# A helical minibinder against a nucleoside phosphorylase

The target was a pyrimidine/purine nucleoside phosphorylase from Nitrosomonadales.

Target sequence: MSQFDNVSVVKKANVFFDGKCVSHSVLFPDGTRKTVGVIMPGSQLTFNIDAPELMEITSGTCQVKIAGDTAAKTYTAGMQFNVAANSSFEIHAQDAVNYVCSFG

Its site consisted of strands and adjoining loops, and was approached by a helical minibinder of 82 residues. All structures here were predicted, and every binding outcome was computed from them rather than measured.

Starting binder: SARQHAQRAKNYVDRMARMGDFTQAQAELVMRMVEQFAERHLFRVGRMLGENSPLGQRMMARVEQQMRQMVDRMARIFEALQ

Co-folded model of the target and the binder:
Amino acid sequence: MSQFDNVSVVKKANVFFDGKCVSHSVLFPDGTRKTVGVIMPGSQLTFNIDAPELMEITSGTCQVKIAGDTAAKTYTAGMQFNVAANSSFEIHAQDAVNYVCSFG
Amino acid sequence: SARQHAQRAKNYVDRMARMGDFTQAQAELVMRMVEQFAERHLFRVGRMLGENSPLGQRMMARVEQQMRQMVDRMARIFEALQ
Repeated sequence: MSQFDNVSVVKKANVFFDGKCVSHSVLFPDGTRKTVGVIMPGSQLTFNIDAPELMEITSGTCQVKIAGDTAAKTYTAGMQFNVAANSSFEIHAQDAVNYVCSFG
Repeated sequence: SARQHAQRAKNYVDRMARMGDFTQAQAELVMRMVEQFAERHLFRVGRMLGENSPLGQRMMARVEQQMRQMVDRMARIFEALQ
């Protein structure tokens, strides 16, 4: 089981897509922020991206299609993907998908 | 294009919400503000100066930057009201 040490967790959850995606912001000592979240089973969501992001899947199975790619790819725990600025990705969660998002 | 510049400003609102700087309701309000600003200013600049002209491209980028600054100001206003 991996964990973040010496961080602050924002108590109010971030809720998106009518409750299909829920996350908490995590504040690191160096001033950076990440989010730790869950995408509910069966969700098919599109994320529109402003600045580069790193998505790390920590649990569950999903298919992700990054804009410009010809096909979706399957992601499971321990896998990650980068999304460029001014891009998007679609994600289909087969089950409850846990993730960490790092903002560039 | 003006549409691309508007979309980038909208993407910024989404990022602010995902990072926790806006609640869902605040993000929806700011999104409407961005859309109205784009209709009033961004698309007009594109029509008047030409989206493919160097001047049109520079002015649309400048308007987009103003939209991002507006989003930043709204985040500070919401924080101050807590």

On the target, Phe16, Phe47 and Phe103 offered aromatic surface, Asp50 and Glu53 negative charge, and Arg33 positive charge. The binder met them mainly through helix 1 and the following loop, with Arg68 reaching in from helix 3. Each mutant was made from the incumbent, the best binder up to that point, and compared with it.

## The aromatic patch and Glu53

With Tyr12→Arg/Arg18→Lys, the binder's predicted hold on the target loosened sharply. In the incumbent, Tyr12 lay against target Asp50, while Arg18 rested on the target's three phenylalanines and formed a salt bridge with its Glu53. Arginine's flat, charged tip suits aromatic rings beside an acid, and lysine may have been a poor imitation. No reliable pose emerged to test that inference.

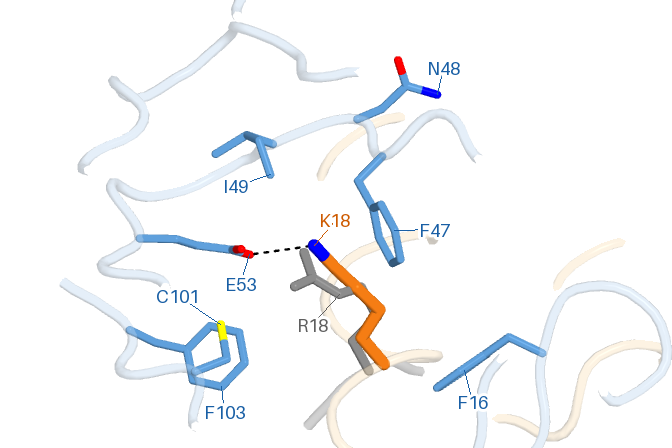
Arg18→Lys near target Phe16, Phe47, Glu53 and Phe103, with the old side chain gray, the new one orange and target residues blue. Only one of the repeated predictions is pictured each time, with dashes for its possible hydrogen bonds; the text follows the consensus of the predictions, so the two can differ.

Predicted affinity after Arg18→Lys/Met19→Leu stood far below the incumbent's. Lys18 kept the salt bridge to target Glu53 and the contact with Phe16, and found hydrogen bonds to the target backbone, but it left Phe47 and Phe103. Leu19 reproduced methionine's contacts: backbone hydrogen bonds to target Ser25 and Arg33, and packing against Arg33 and Phe103. This suggested that charge alone was insufficient at binder position 18, although leucine may have contributed to the loss.

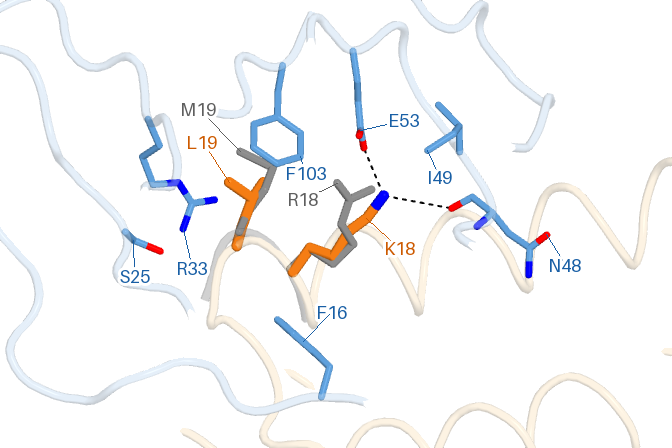
Arg18→Lys/Met19→Leu beside target Phe16, Arg33, Glu53 and Phe103.

## The binder loop facing Arg33

For Ala17→Ser/Asp21→Lys, the model indicated impaired binding. Serine, like alanine, only grazed target Asn14 and Phe16. The likelier cause lay in the binder's loop, where a salt bridge from Asp21 to target Arg33 gave way to two positive charges close together.

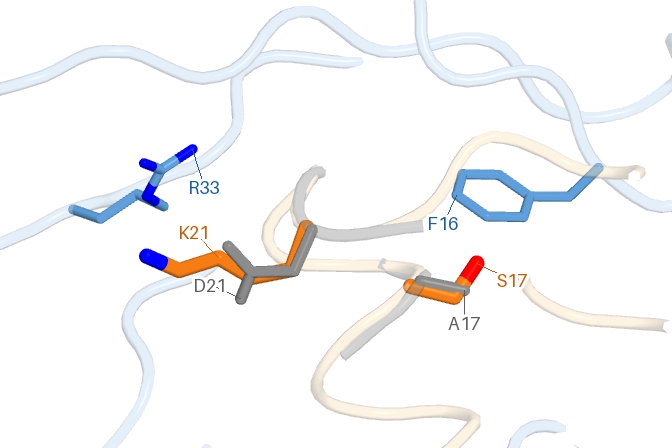
Ala17→Ser/Asp21→Lys with target Phe16 and Arg33.

With Gly20→Arg/Asp21→Val introduced, predicted affinity fell steeply, and the binder had no dependable placement. Valine could not replace the acid's pairing with target Arg33. Binder Gly20 had scarcely met target Asn14 and Ser25, but glycine permits backbone turns that other residues resist, so its replacement may also have strained the loop.

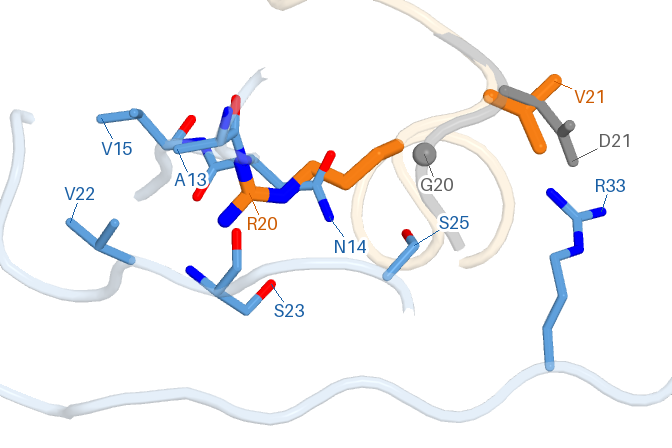
Gly20→Arg/Asp21→Val laid onto the incumbent's pose, near target Asn14, Ser25 and Arg33.

## The binder against the target's strands

With Asn11→Tyr/Arg18→Tyr, the modelled grip became much weaker, and no pose could be trusted. Binder Asn11 had fitted against target Asn48, Ile49 and Asp50, hydrogen-bonding to the backbone of Ile49. A bulky ring was unlikely to reproduce that geometry. At binder position 18, tyrosine offered an aromatic partner for the phenylalanines but no charge for target Glu53.

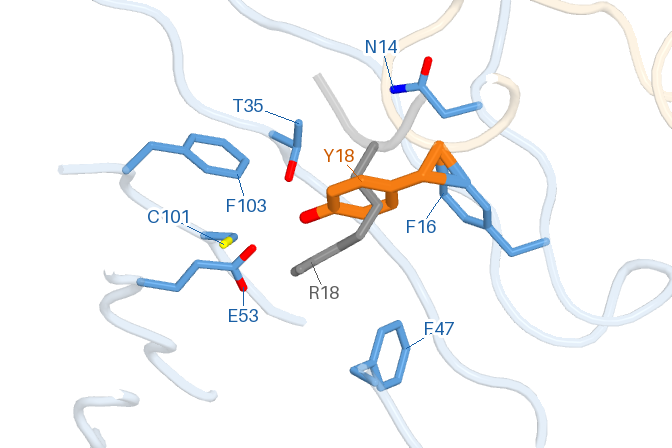
Arg18→Tyr among target Phe16, Phe47, Glu53 and Phe103.

Asn11→Arg/Met19→Glu left computed affinity well beneath that of the incumbent. Arg11 extended to target Asn86 but lacked the hydrogen bond to the Ile49 backbone. Glu19 retained its backbone bonds and gained a salt bridge to target Arg33, and binder Gln24 acquired hydrogen bonds to target Asp18. Meanwhile, binder Arg15 slipped from target Ala51, and binder Arg18 from Phe103. The new polar contacts apparently could not compensate for the poorer fit.

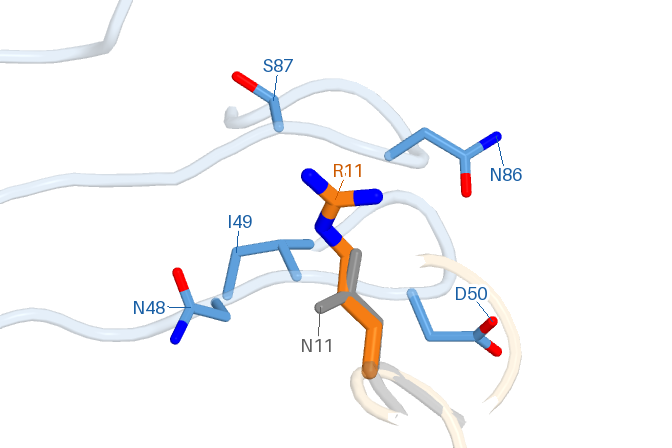
Asn11→Arg beside target Asn48, Ile49, Asp50 and Asn86.

The prediction for Arg18→Asn/Gln24→Val was severely impaired binding, with the complex left uncertain. Binder Gln24 had only brushed target Val15. Suspicion therefore fell more on Asn18, which was neutral and probably too short to span the target's aromatic patch and reach Glu53.

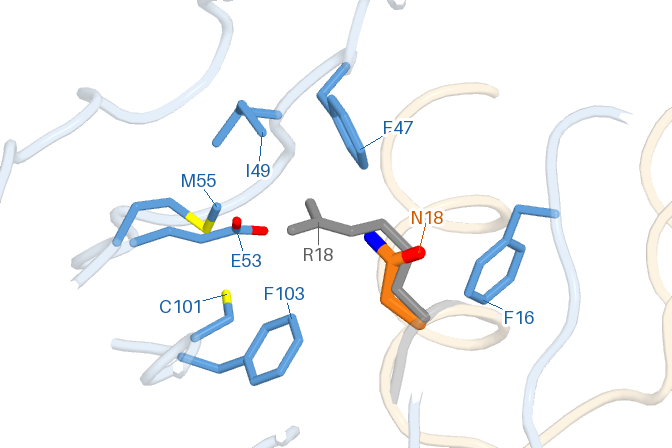
Arg18→Asn laid onto the incumbent's pose, near target Phe16, Phe47, Glu53 and Phe103.

## Around the Asp50 loop

Once Arg15→Gln/Asp21→Glu was introduced, predicted affinity rose, and this mutant became the incumbent. Gln15 surrendered arginine's salt bridge to target Asp50 but still lay against Asp50, Ala51 and Phe103, and it added hydrogen bonds to the Ala51 backbone and to Glu53. An amide can both donate and accept hydrogen bonds, which plausibly suited this polar edge.

The longer Glu21 preserved the salt bridge to target Arg33. Elsewhere, binder Asp14 engaged target Asn48, and binder Arg18 bonded to the Asn48 backbone while losing contact with Phe103. Neither substitution could be credited separately.

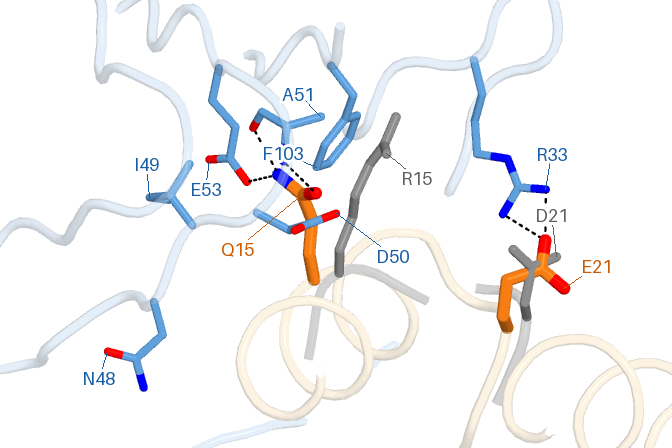
Arg15→Gln/Asp21→Glu with target Arg33, Asp50, Ala51, Glu53 and Phe103.

With Gln15→Trp/Arg68→Gln, the expected hold slackened greatly, and the model could not settle on a pose. Tryptophan put a large ring where glutamine had bonded to target Ala51 and Glu53. Gln68 removed the binder's remaining salt bridge to target Asp50. Either change could have been costly.

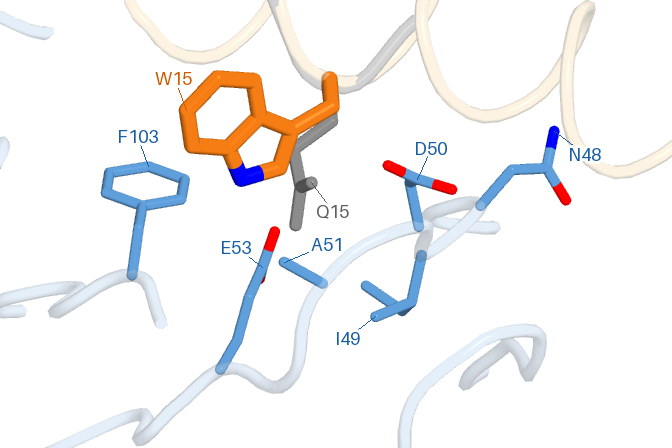
Gln15→Trp laid onto the incumbent's pose, near target Asp50, Ala51, Glu53 and Phe103.

After Glu21→Gly/Arg68→Gln, predicted affinity was far lower than the incumbent's. The substitutions removed the charges that had paired with target Arg33 and Asp50, respectively. No credible complex resulted, consistent with these salt bridges helping to orient the binder.

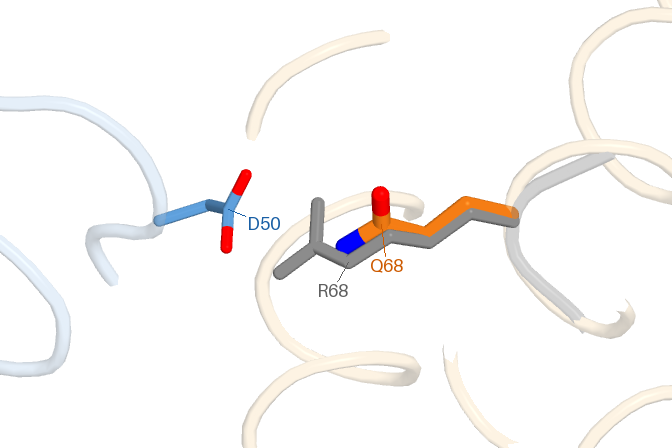
Arg68→Gln laid onto the incumbent's pose, opposite target Asp50.

Modelling of Tyr12→Leu/Gly20→Ala pointed to greatly impaired binding, with no secure placement. Leucine offered a purely nonpolar side chain where tyrosine had met target Asp50. Alanine added only a methyl group near target Asn14 and Ser25, but might have restricted the binder's turn. The earlier contacts alone did not explain so large a loss.

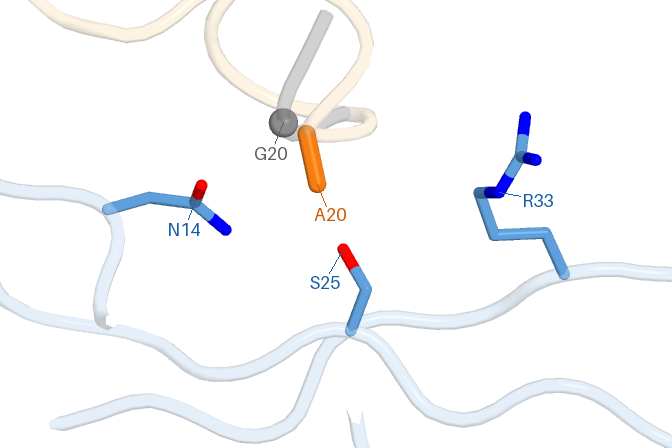
Gly20→Ala near target Asn14, Ser25 and Arg33.

With Tyr12→Lys/Ala25→Glu in place, computed affinity increased, and the mutant was carried forward. Lys12 rested against target Asp50 as tyrosine had. Binder position 25 made no steady target contact before or after, and binder Met19 stopped packing against target Arg33, so the contacts gave no clear explanation. A positive charge near Asp50 may have helped, but no salt bridge appeared, and arginine at this position had fared badly when paired with Arg18→Lys.

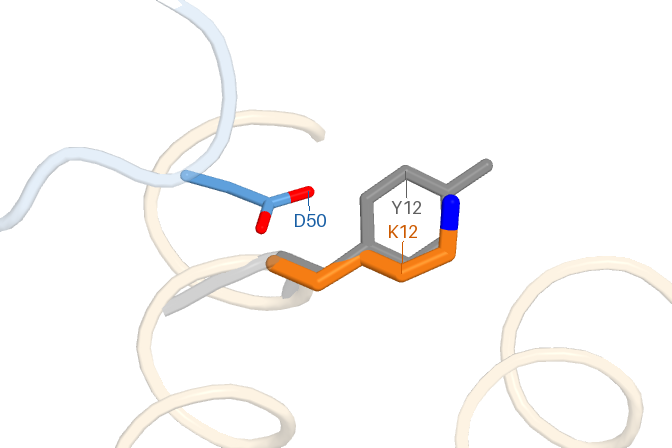
Tyr12→Lys beside target Asp50.

With Asn11→Asp/Lys12→His, the predicted hold loosened considerably. His12 kept the packing against target Asp50 and added a hydrogen bond to it. Asp11 occupied much the same place as asparagine but lost the bond to the target's Ile49 backbone. Exchanging an amide for a carboxylate removed a hydrogen-bond donor and put negative charge beside target Asp50, a plausible penalty that the loss of lysine may have compounded.

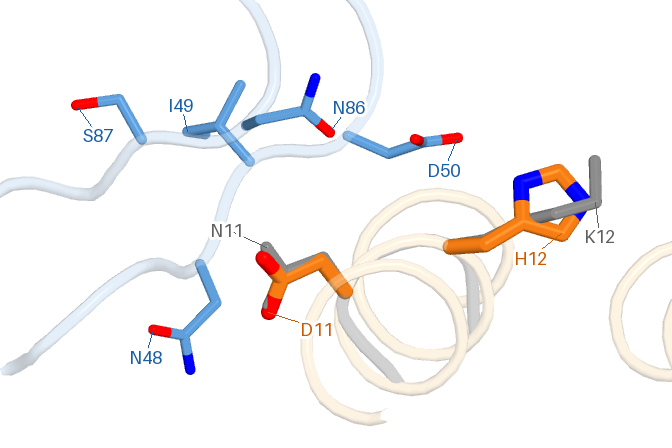
Asn11→Asp/Lys12→His with target Asn48, Ile49 and Asp50.

## Along the face of helix 1

Modelled affinity after Arg8→Thr/Met19→Tyr lay far below the incumbent's, and the pose was unresolved. Binder Arg8 had reached target Asn86, probably beyond threonine's range. Tyrosine could in principle have kept the backbone bonds of binder Met19, but its rigid ring may have fitted poorly against target Phe103.

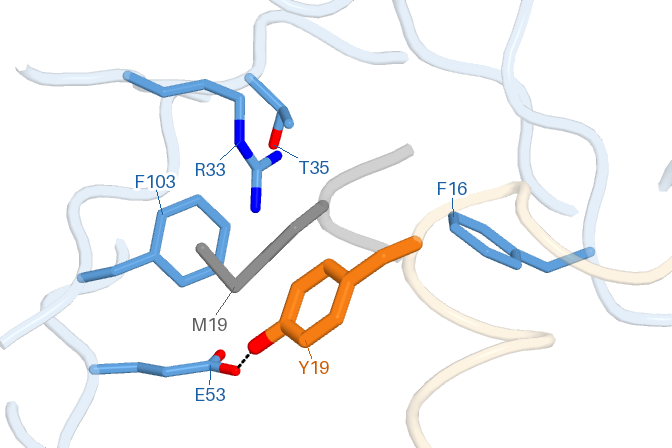
Met19→Tyr near target Phe16, Arg33 and Phe103.

For Asp14→Gln/Ala17→Met, the model indicated improved binding, and this mutant replaced the incumbent. Gln14 maintained the packing and hydrogen bond with target Asn48 while shedding a negative charge near an acidic surface. Met17 packed against target Phe16, which alanine and serine had merely skimmed, suggesting that a longer nonpolar side chain filled available space. Binder Gln24 also gained hydrogen bonds to target Asp18 and to the backbone of Phe17 and Asp18. The benefit belonged to the pair, since neither substitution was tried alone.

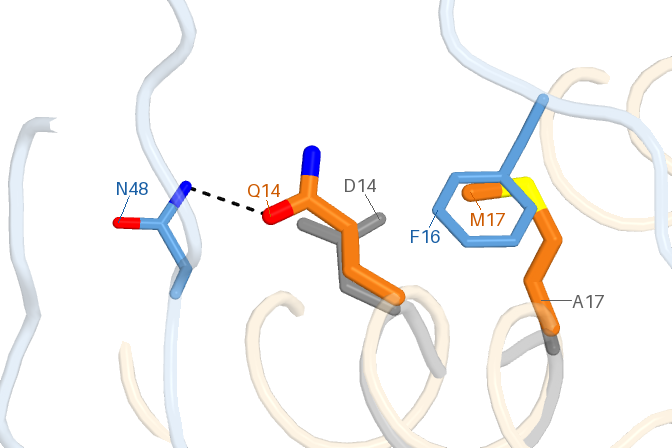
Asp14→Gln/Ala17→Met with target Phe16 and Asn48.

With Asn11→Ser/Gln15→Asp introduced, predicted affinity dropped sharply, and no convincing pose remained. Serine was probably too short to reproduce asparagine's bond to the target's Ile49 backbone. Asp15 replaced a hydrogen-bond donor with a negative charge near target Asp50 and Glu53, where repulsion would be expected.

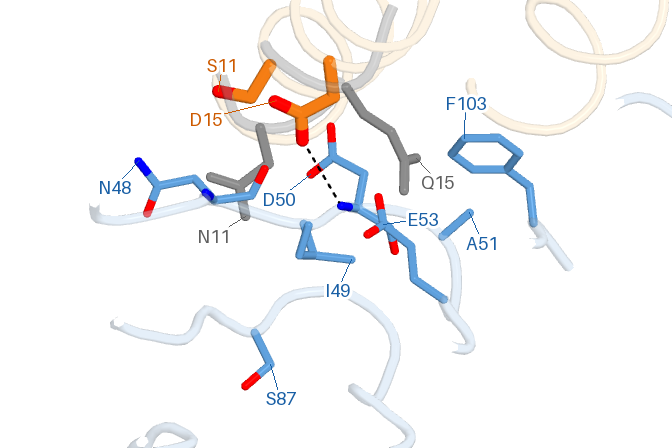
Asn11→Ser/Gln15→Asp near target Ile49, Asp50, Ala51 and Glu53.

With Arg8→Val/Arg18→Ile, the computed hold weakened drastically, leaving the binder's position in doubt. Valine lacked arginine's reach toward target Asn86. Isoleucine was nonpolar enough for target Phe16 and Phe47 but could not pair with Glu53. Taken with the other replacements at binder position 18, this suggested a need for length, a flat surface and positive charge together.

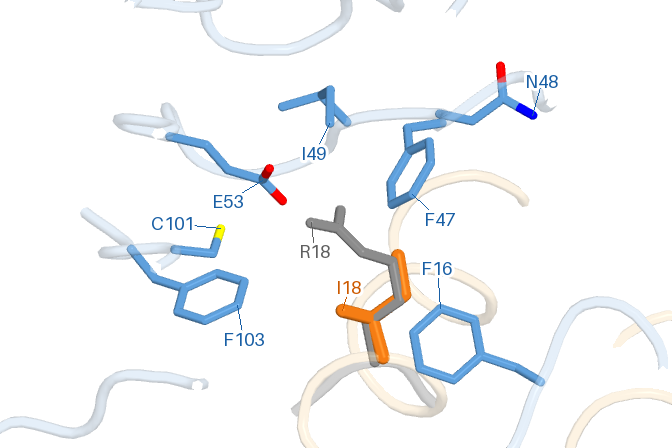
Arg18→Ile laid onto the incumbent's pose, near target Phe16, Phe47 and Glu53.

Predicted affinity after Asn11→Thr/Met19→Trp stood far beneath the incumbent's, again without a reliable complex. Short, branched threonine lacked the amide that had bonded to the target's Ile49 backbone. Tryptophan may have crowded target Phe103 where flexible methionine had fitted.

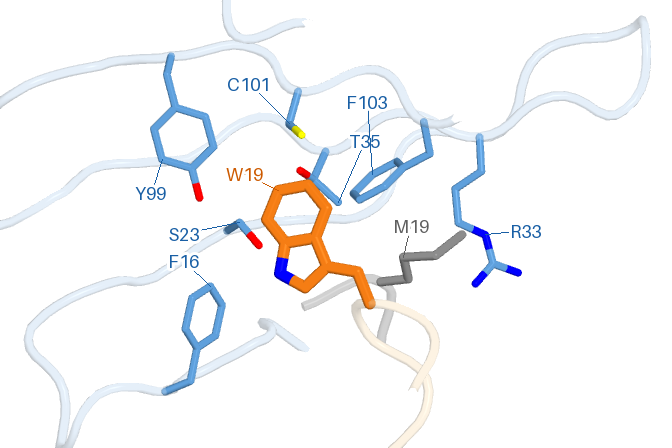
Met19→Trp laid onto the incumbent's pose, near target Phe16, Arg33 and Phe103.

## The assembled interface

The best design overall combined Arg15→Gln/Asp21→Glu, Tyr12→Lys/Ala25→Glu and Asp14→Gln/Ala17→Met. It was predicted to bind far better than the starting binder, with a confidently modelled interface.

Final binder: SARQHAQRAKNKVQQMMRMGEFTQEQAELVMRMVEQFAERHLFRVGRMLGENSPLGQRMMARVEQQMRQMVDRMARIFEALQ

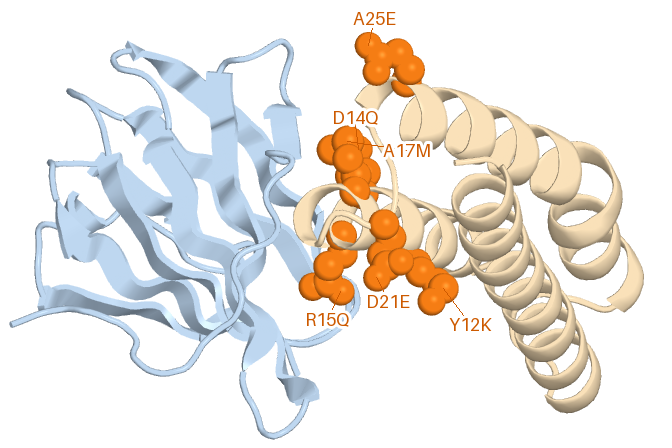
The final complex, with the target pale blue, the binder pale orange and side chains that differ from the start as orange spheres.

The predictions favored a binder that matched the target's aromatic patch and its polar border together. On helix 1, this meant Arg18 lying against target Phe16 and Phe47 while pairing with Glu53, flanked by flexible, nonpolar Met17 on Phe16 and Met19 on Phe103. The backbone of binder Met19 also bonded to target Ser25 and Arg33. Neutral amides suited the border: binder Asn11 for the target's Ile49 backbone, Gln14 for Asn48, and Gln15 for Ala51 and Glu53.

Around this core, the favored binder placed an acid at position 21 opposite target Arg33, Arg68 and Lys12 by target Asp50, and Arg8 against target Asn86. It kept Gly20 in the turn, while its Gln24 bonded to the target loop at Phe17 and Asp18. Binder Glu28 remained close to the like charge of target Asp18, a possible liability that went untested.

The predictions disfavored replacing binder Asn11, Arg18 or Gly20, putting acids or bulky rings at binder positions 11, 15 and 19, and removing the charges at positions 21 and 68. Because all substitutions were made in pairs, these preferences remained inferences, strongest where different mutants agreed.